# Editing a minibinder against 3-deoxy-manno-octulosonate cytidylyltransferase

A proline in a target loop stands at the heart of this site, with a binder isoleucine, tryptophan and tyrosine gathered around its ring. The target is 3-deoxy-manno-octulosonate cytidylyltransferase from Alphaproteobacteria, possibly a single domain of it, and the binder is an 80-residue minibinder. All structures and outcomes here come from computer prediction, not laboratory measurement.

Target sequence: MLTDSALASGSDRVHAALAEVDPNGAHDVVINLQGDLPLIEPSSLTAVLKPLEDPAFDIGTLAAPVTSEAERDASQVVKIACAFGEDAVTRALYFSRLPIPWGEGPHWHHVGVYAWRRHALERFVSLAPSALERRESLEQLRALEAGMTIGCARIDHAPQGVDTPADLEHVRGLV

Starting design: MSRLERETEEFADNFDEVVETLEDAPDFSEEQREELKEIWAKYLKEILEELARGSDRKIALAIGGGEFILPIDNPEDFLN

Co-folded model of the target and the binder:
């Protein structure tokens, strides 16, 4: 199903499309997968649902371990402040383009797949863009500023994105 | 035609809209767009099978910032 490309943001577009294809509200979870992640492992999509097994979380997303200083320091890689310990799912405390948290320890690469409870998506699109969202250019910070909760599930590897022809050339040998 | 086949074909028919959500969309040649379409078609099939197998929830899958959206209302439709 195609949607109207004139809508302003991805979350707004997803919400509008959902009202069109599911007007009776039968689908209570929405997975939002960006178009630059064709190589995401299918198991990651079931993993992104795991935080929503806990009613304390409004939104699920994914975290993969950062494995190099280049990845840690790259501003296009979003880092999640979170503490897994032995758990497969934990609360995402903040997202930043800087390497957070400070200090020695693991850093977590945010993988841009979300699972939304339907009511959480509806609430989210009703909110105006927030100050931290604008500052970091990270839409999910609107949710945190509004007091919504994001849980992240741990996955083994950040998927290779395909945004440019160079990315496509690189992944050609992987598929 | 099975539902899985129909949905992957519909995605492929509308694939250019998903490519336009990419930051560097104009830089892809026609051949590269076809290559991307084939990659996505393969992975869309695997994704739908995994979601159908792994959850009893009714899920809507949105791709490309919502340019493509697929309600998974009967998971059995996506399993062989």
């Amino acid at each position: 199903m195609l949607t109207d490309s004139a809508l302003a943001s991805g979350s707004d577009r997803v919400h509008a499309a959902l009202a069109e294809v599911d007007p009776n509200g039968a689908h209570d979870v929405v997975i939002n997968l960006q178009g630059d992640l064709p190589l995401i492992e299918p198991s990651s999509l079931t993993a992104v649902l795991k935080p929503l097994e806990d009613p304390a979380f409004d939104i699920g997303t994914l975290a993969a371990p950062v494995t190099s200083e280049a990845e840690r320091d790259a501003s296009q890689v979003v880092k999640i402040a979170c503490a897994f310990g032995e758990d497969a799912v934990t609360r995402a405390l903040y997202f930043s383009r800087l390497p957070i948290p400070w200090g020695e320890g693991p850093h977590w690469h945010h993988v841009g797949v979300y699972a939304w409870r339907r009511h959480a998506l509806e609430r989210f699109v009703s909110l105006a863009p927030s100050a931290l969202e604008r500052r970091e250019s990270l839409e999910q910070l609107r949710a945190l500023e509004a007091g919504m909760t994001i849980g992240c599930a741990r996955i083994d590897h950040a998927p290779q994105g395909v945004d440019t022809p160079a990315d496509l050339e690189h992944v050609r040998g992987l598929v | 035609m099975s539902r899985l086949e129909r949905e992957t074909e519909e995605f492929a028919d509308n694939f250019d809209e998903v490519v336009e959500t990419l930051e560097d969309a104009p830089d892809f040649s026609e051949e590269q767009r076809e290559e991307l379409k084939e990659i996505w078609a393969k992975y869309l099939k695997e994704i739908l099978e995994e979601l159908a197998r792994g959850s009893d929830r009714k899920i809507a899958l949105a791709i490309g910032g919502g340019e493509f959206i697929l309600p998974i209302d009967n998971p059995e439709d996506f399993l062989n």

The proline is target Pro38, and its partners Ile39, Trp40 and Tyr43 belong to the binder's second helix. That helix runs from target Leu168 and Arg172 to target Pro42, Leu45 and Thr46. The binder's first strand pairs, backbone to backbone, with the target strand from Val29 to Leu33, while its second strand lies against the target helix bearing Arg13 and Val21. Each round edits the parent sequence, meaning the best design so far, and is judged against it.

1. Changing proline 71 to leucine, in the binder's second strand, leaves predicted binding about level. The proline rests against target Val21 and His27, and leucine keeps both while reaching Met1 and Asp22. Elsewhere, binder Glu50 loses its hydrogen bond to target Thr46, which may offset the added contact. The parent sequence stays.

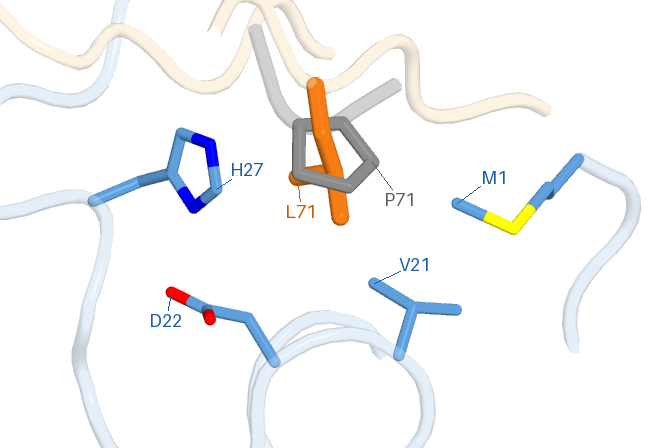
Proline 71 to leucine, with the old side chain gray, the new one orange, and target Met1, Val21, Asp22 and His27 blue. The close-ups each come from a single predicted structure, whose polar contacts are dashed; a bond that most other predictions lack is treated as absent in the text.

2. Leucine 22 to arginine and glutamate 50 to tyrosine together give a predicted loss. In a binder loop, Leu22 lies against target Gly35 and Asp36, whereas arginine finds no lasting partner. On the second helix, Tyr50 still meets target Pro42, Ser43 and Thr46 but lacks glutamate's hydrogen bond to Thr46. Either edit could be responsible, and neither is kept.

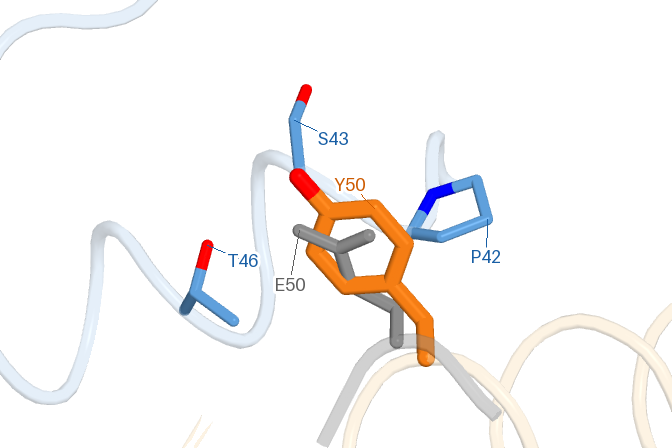
Glutamate 50 to tyrosine, beside target Pro42, Ser43 and Thr46.

3. With glutamate 67 to alanine, the design outperforms the parent sequence in silico. This second-strand position gives up a salt bridge with target Arg13 and makes no stable contact in return. Hydrogen bonds appear elsewhere, from the backbone of binder Glu23 to target Asp163 and from binder Asp73 to target His27, although binder Arg57 loses one to target Leu52. Perhaps the salt bridge does not repay the cost of stripping water from its charges. Ala67 is carried forward.

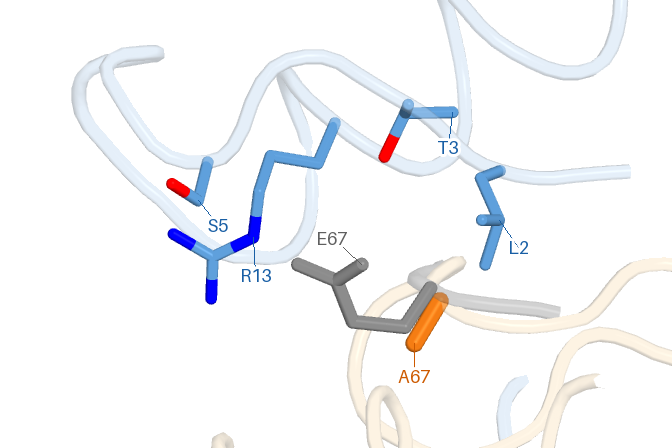
Glutamate 67 to alanine, with target Leu2, Thr3, Ser5 and Arg13.

4. Tryptophan 40 to phenylalanine is expected to make a weaker binder. From the second helix, tryptophan covers target Leu33, Gly35, Leu37 and Pro38 and donates a hydrogen bond to the Gly35 backbone. Phenylalanine, smaller and without a ring NH, settles against Leu37, Leu39 and Val162. This spot seems to suit a broad ring that also carries a donor, and Trp40 remains.

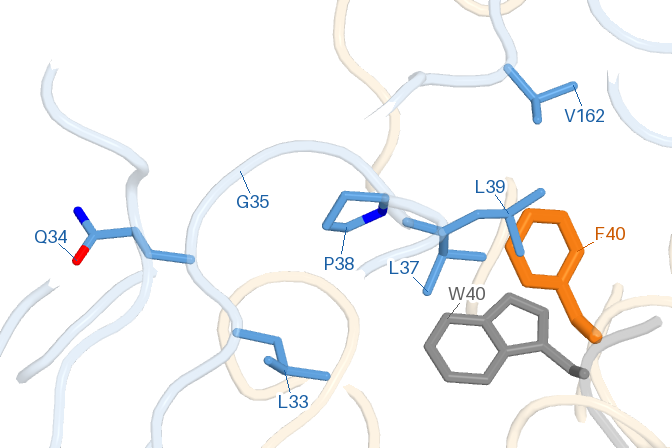
Tryptophan 40 to phenylalanine, among target Leu33, Gly35, Leu37, Pro38, Leu39 and Val162.

5. Aspartate 27 to glutamate makes no appreciable difference in silico. Both versions of this binder loop residue touch target Pro165. The edit adds a methylene while preserving the charge and the partner, so it plausibly offers the target nothing new. It is not adopted.

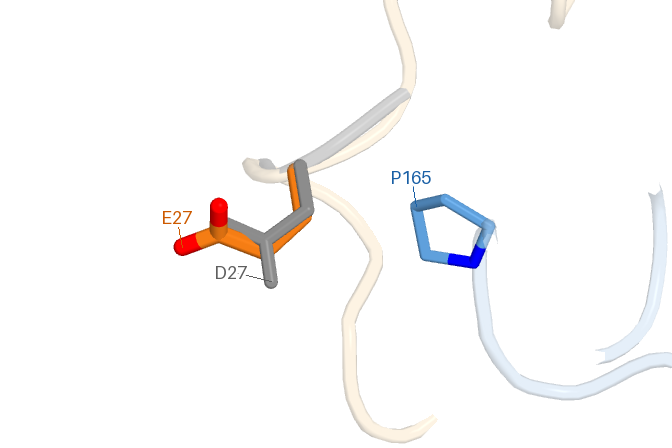
Aspartate 27 to glutamate, next to target Pro165.

6. Editing tyrosine 43 to arginine, on the second helix, brings a predicted gain. Tyrosine leans on target Pro38 and Leu39, while arginine lies along Leu39 and Pro42 and hydrogen-bonds to the backbone of Leu39 and Ile40. Backbone carbonyls are good acceptors for a guanidinium group, so arginine can be useful without an acidic partner. These bonds are a likely source of the gain, and Arg43 joins the parent sequence.

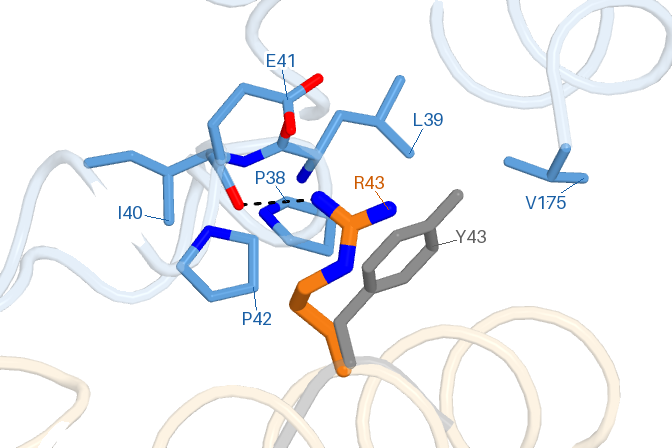
Tyrosine 43 to arginine, with target Pro38 through Pro42 and Val175.

7. Leucine 36 to phenylalanine, also on the second helix, is predicted to bind about as well as the parent sequence. Leucine touches target Val162, and the larger ring adds Pro38 and Leu168. There appears to be room for an aromatic group, but the broader contact brings no clear benefit. Leu36 stays.

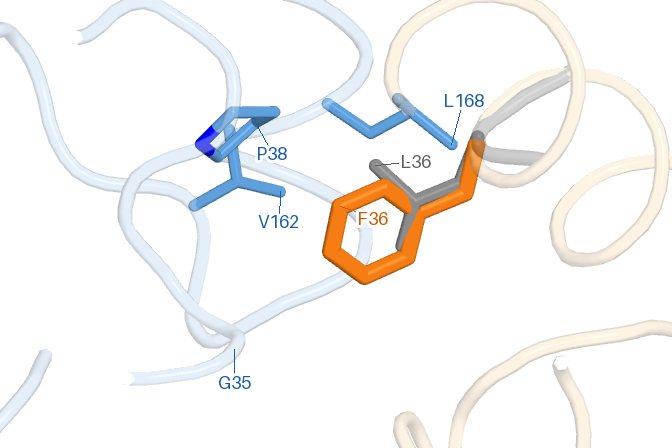
Leucine 36 to phenylalanine, near target Gly35, Pro38, Val162 and Leu168.

8. This round combines tryptophan 40 to alanine with arginine 43 to tyrosine, and the pair underperforms in silico. Of tryptophan's partners, alanine retains only target Pro38. Tyrosine contacts target Pro38, Leu39, Ile40 and Val175, but neither position now hydrogen-bonds to the target backbone. Rounds 4 and 6 suggest that both edits may cost something, though their shares cannot be separated. Both are dropped.

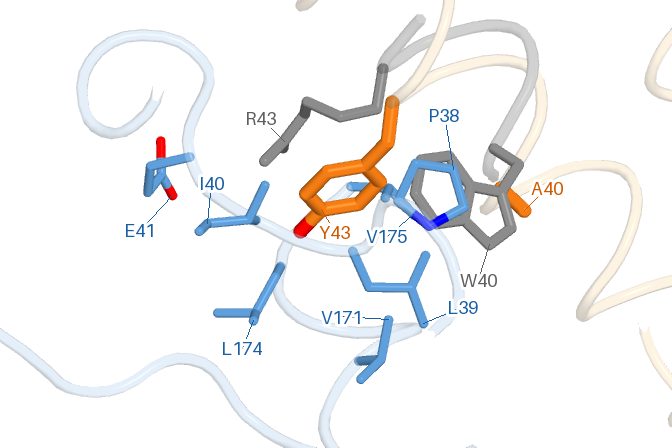
Arginine 43 to tyrosine and tryptophan 40 to alanine, with target residues including Pro38, Leu39, Ile40 and Val175.

9. Phenylalanine 68 to isoleucine, in the second strand, produces a predicted loss. The phenylalanine only grazes target Met1 and isoleucine has no persistent partner, so direct contacts explain little. Nearby, binder Ile69 loses target Leu18 and binder Pro71 loses target Val21, hinting that the ring helps position the strand. The parent sequence keeps Phe68.

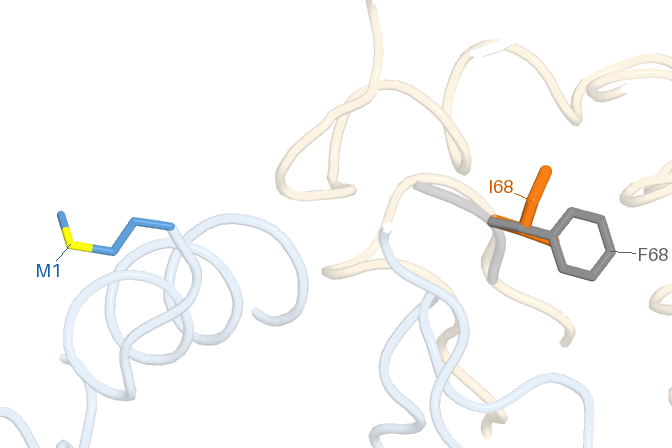
Phenylalanine 68 to isoleucine, with target Met1.

10. A design carrying leucine 61 to isoleucine and glycine 64 to aspartate is expected to be a far weaker binder. In the first strand, Leu61 sits against target Ile31, while isoleucine only brushes Ile31 and Leu45. In the following loop, Asp64 preserves the backbone hydrogen bond with target Leu33 and adds contact with Gly35. Branching nearer the backbone may spoil the fit at 61, or a charged side chain may be costly where glycine sat. Neither edit is tested alone, and neither is retained.

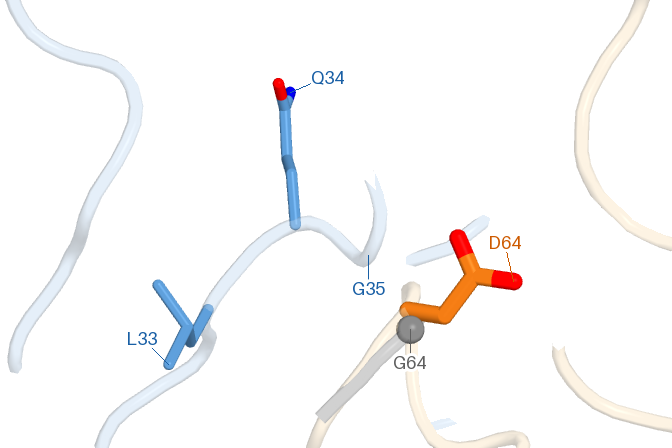
Glycine 64 to aspartate, beside target Leu33, Gln34 and Gly35.

11. Alanine 60 to leucine comes out roughly even in silico. This first-strand residue keeps its backbone hydrogen bonds with target Val29 and Ile31, and its side chain now extends past Val30 to Asp22 and His27. Meanwhile, binder Ile69 loses target Ala17 and Leu18, so the extra bulk may simply trade one patch for another. Ala60 stays.

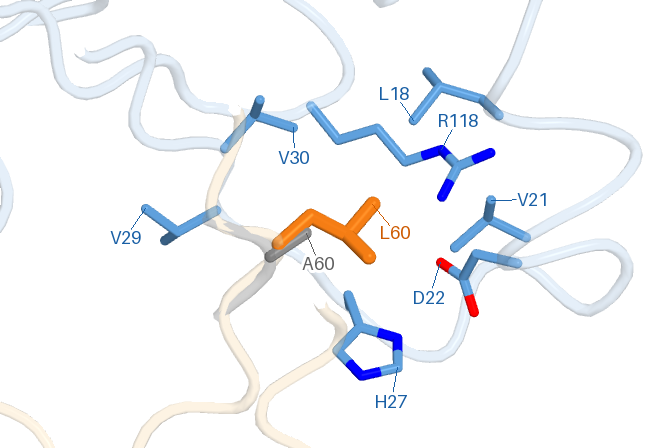
Alanine 60 to leucine, among target residues including Asp22, His27, Val29 and Val30.

12. Lysine 58 to leucine, made with isoleucine 59 to methionine, results in a predicted loss. Loop residue 58 still touches target Ala26 and His27 but loses its backbone hydrogen bond with Asp28. At the start of the first strand, methionine keeps target Val29 and Leu49 but misses Ile31. Either change could loosen this end of the strand pairing, and the parent sequence stands.

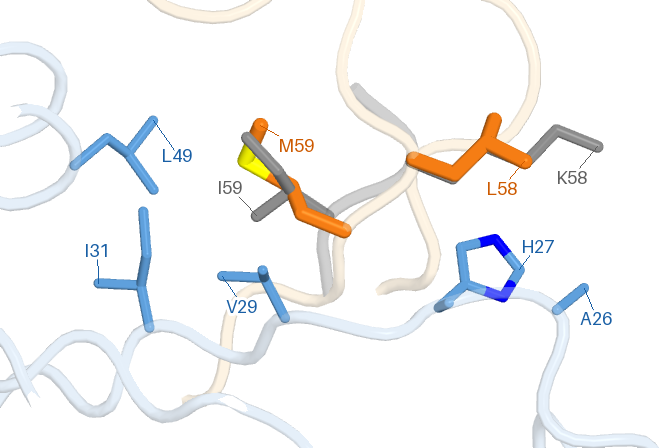
Isoleucine 59 to methionine and lysine 58 to leucine, with target Ala26, His27, Val29, Ile31 and Leu49.

13. Glycine 65 to tyrosine, in the loop between the binder's strands, yields neither a predicted gain nor a loss. Glycine only skims the target, whereas tyrosine lies against Gly10 and Val14 and hydrogen-bonds to Gln34. The contacts do not explain why this fails to help, and the edit is set aside.

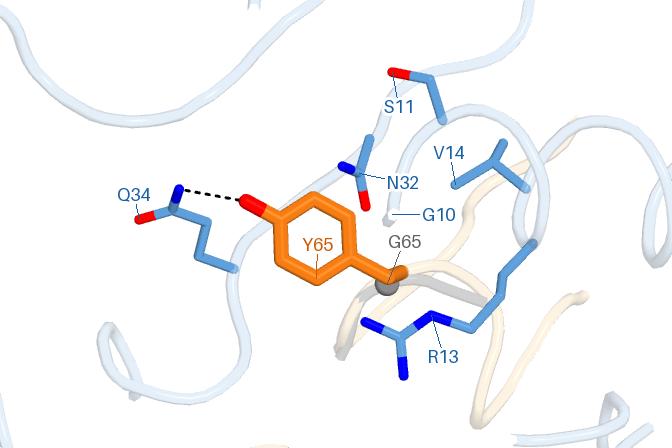
Glycine 65 to tyrosine, near target residues including Gly10, Val14 and Gln34.

14. With alanine 67 to tyrosine, the design underperforms the parent sequence in silico. Alanine has only fleeting contacts, while tyrosine engages target Met1 and Leu2 and hydrogen-bonds to the Met1 backbone. Chain ends are often mobile and may make poor anchors, and binder Ile59 also loses target Val29. Since alanine ranks above both glutamate and tyrosine, a small side chain seems preferable here, and Ala67 remains.

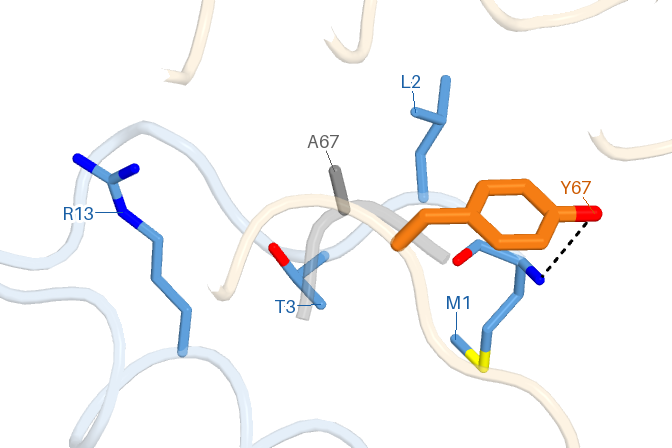
Alanine 67 to tyrosine, with target Met1, Leu2, Thr3 and Arg13.

15. Threonine 8 to valine and proline 71 to leucine together are expected to give a stronger binder. Position 8, in the first helix, has no regular target contact before or after. Leu71 adds target Asp22 to the proline's Val21 and His27, while binder Arg43 gains side-chain contact with target Ile40 and binder Asp73 with target His27. Leucine alone made no clear difference in round 1, on an earlier parent sequence, so valine may help within the binder's fold, or the effect may depend on the combination. Both edits are carried forward.

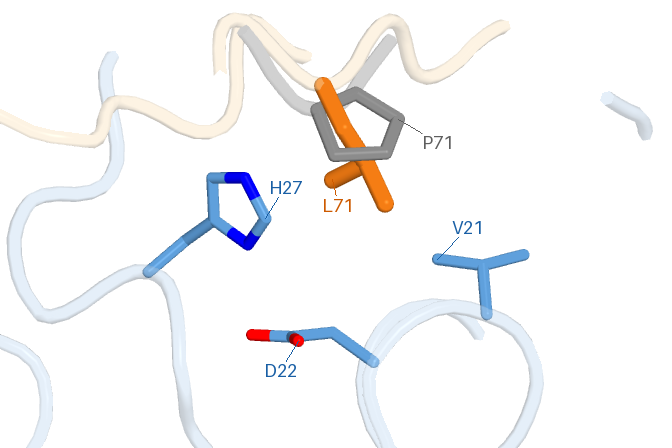
Proline 71 to leucine, beside target Val21, Asp22 and His27.

16. Leucine 71 to valine leaves predicted binding essentially unchanged. The shorter side chain holds target Val21 and His27 but lets go of Asp22, and a salt bridge appears between binder Glu17 and target Arg13. Reaching Asp22 therefore looks dispensable. The parent sequence keeps Leu71.

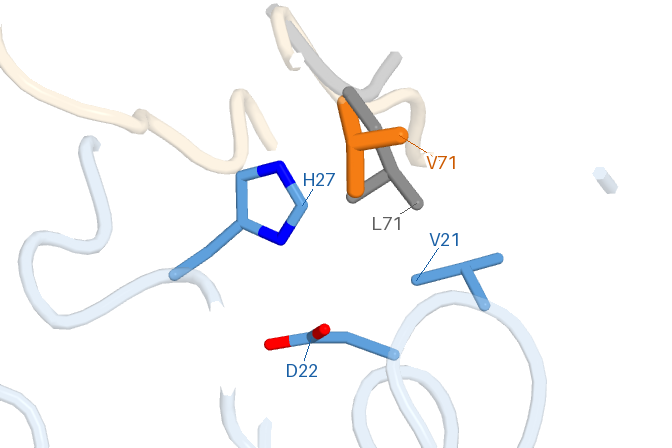
Leucine 71 to valine, with target Val21, Asp22 and His27.

17. Isoleucine 59 to lysine causes a large predicted loss. Isoleucine nestles among target Val29, Ile31 and Leu49, whereas lysine makes no lasting contact. The binder shifts on the target, with binder Trp40 losing Leu33 and binder Asp24 and Asp27 leaving Thr164 and Pro165. The likely cause is that this hydrophobic patch cannot accommodate a charge. Ile59 stays.

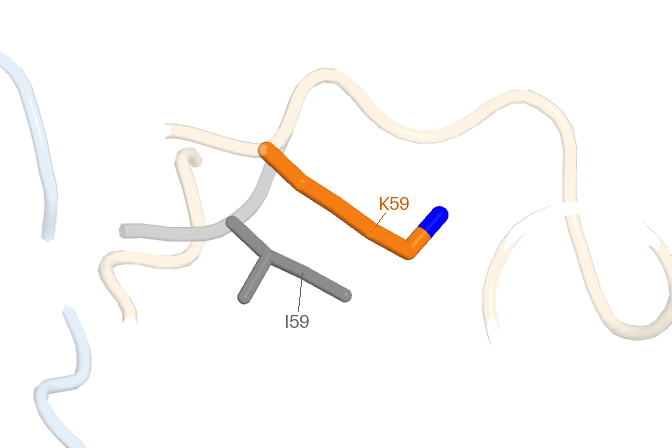
Isoleucine 59 to lysine, with the old binder laid onto the new pose and no target residue near enough to draw.

18. Isoleucine 39 to methionine performs on a par with the parent sequence in silico. On the second helix, both side chains touch target Pro38, and methionine exchanges Val175 for Leu39 and Val171. One hydrophobic arrangement apparently serves as well as the other, and the edit is not taken up.

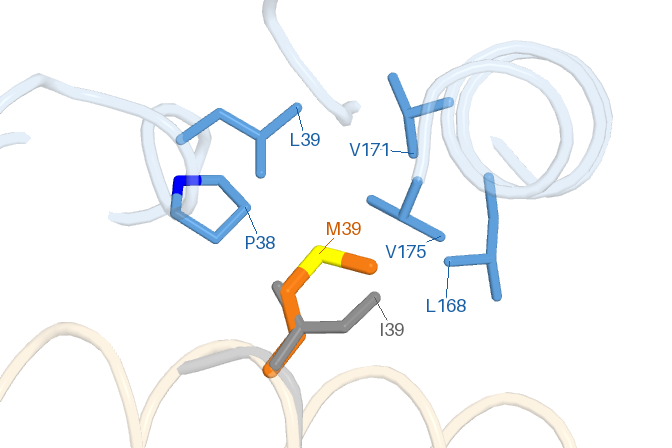
Isoleucine 39 to methionine, among target Pro38, Leu39, Leu168, Val171 and Val175.

The best design overall is the one from round 15, which carries threonine 8 to valine, tyrosine 43 to arginine, glutamate 67 to alanine and proline 71 to leucine. It far outperforms the starting design in silico, and its interface is predicted with confidence.

Final design: MSRLEREVEEFADNFDEVVETLEDAPDFSEEQREELKEIWAKRLKEILEELARGSDRKIALAIGGGAFILLIDNPEDFLN

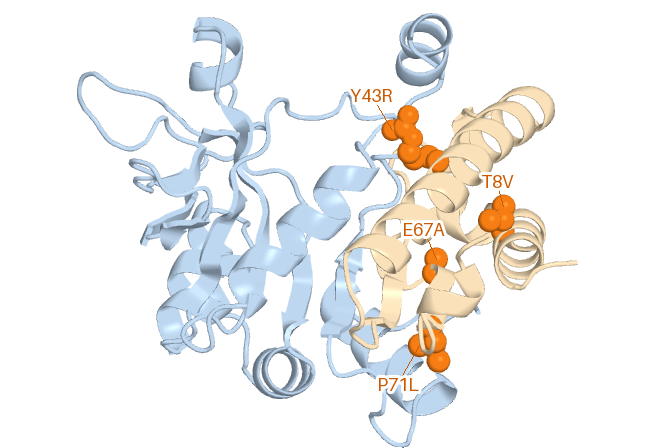
The whole final complex, with the target pale blue, the binder pale orange and the side chains that differ from the start as orange spheres.

The predictions favor a binder that both covers the loop around target Pro38 and donates hydrogen bonds to its backbone, using tryptophan at binder position 40 and arginine at 43. They also favor an intact pairing with the target strand from Val29 to Leu33, supported by a hydrophobic isoleucine at binder position 59. Binder Lys58, Leu61 and Gly64 are best preserved, although the evidence for them comes from paired edits. In the binder's second strand, the preference is for a small residue at 67 and for phenylalanine over isoleucine at 68. Val8 and Leu71 are favored as a pair.

Binder positions 36, 39, 60 and 71 accept the other hydrophobic side chains tried, 27 accepts either acid, and 65 tolerates tyrosine, but extra contact alone does not ensure a predicted gain. The predictions argue against lysine at 59, a smaller side chain at 40, glutamate or tyrosine at 67, and the pairings of Ile61 with Asp64, Leu58 with Met59, and Arg22 with Tyr50.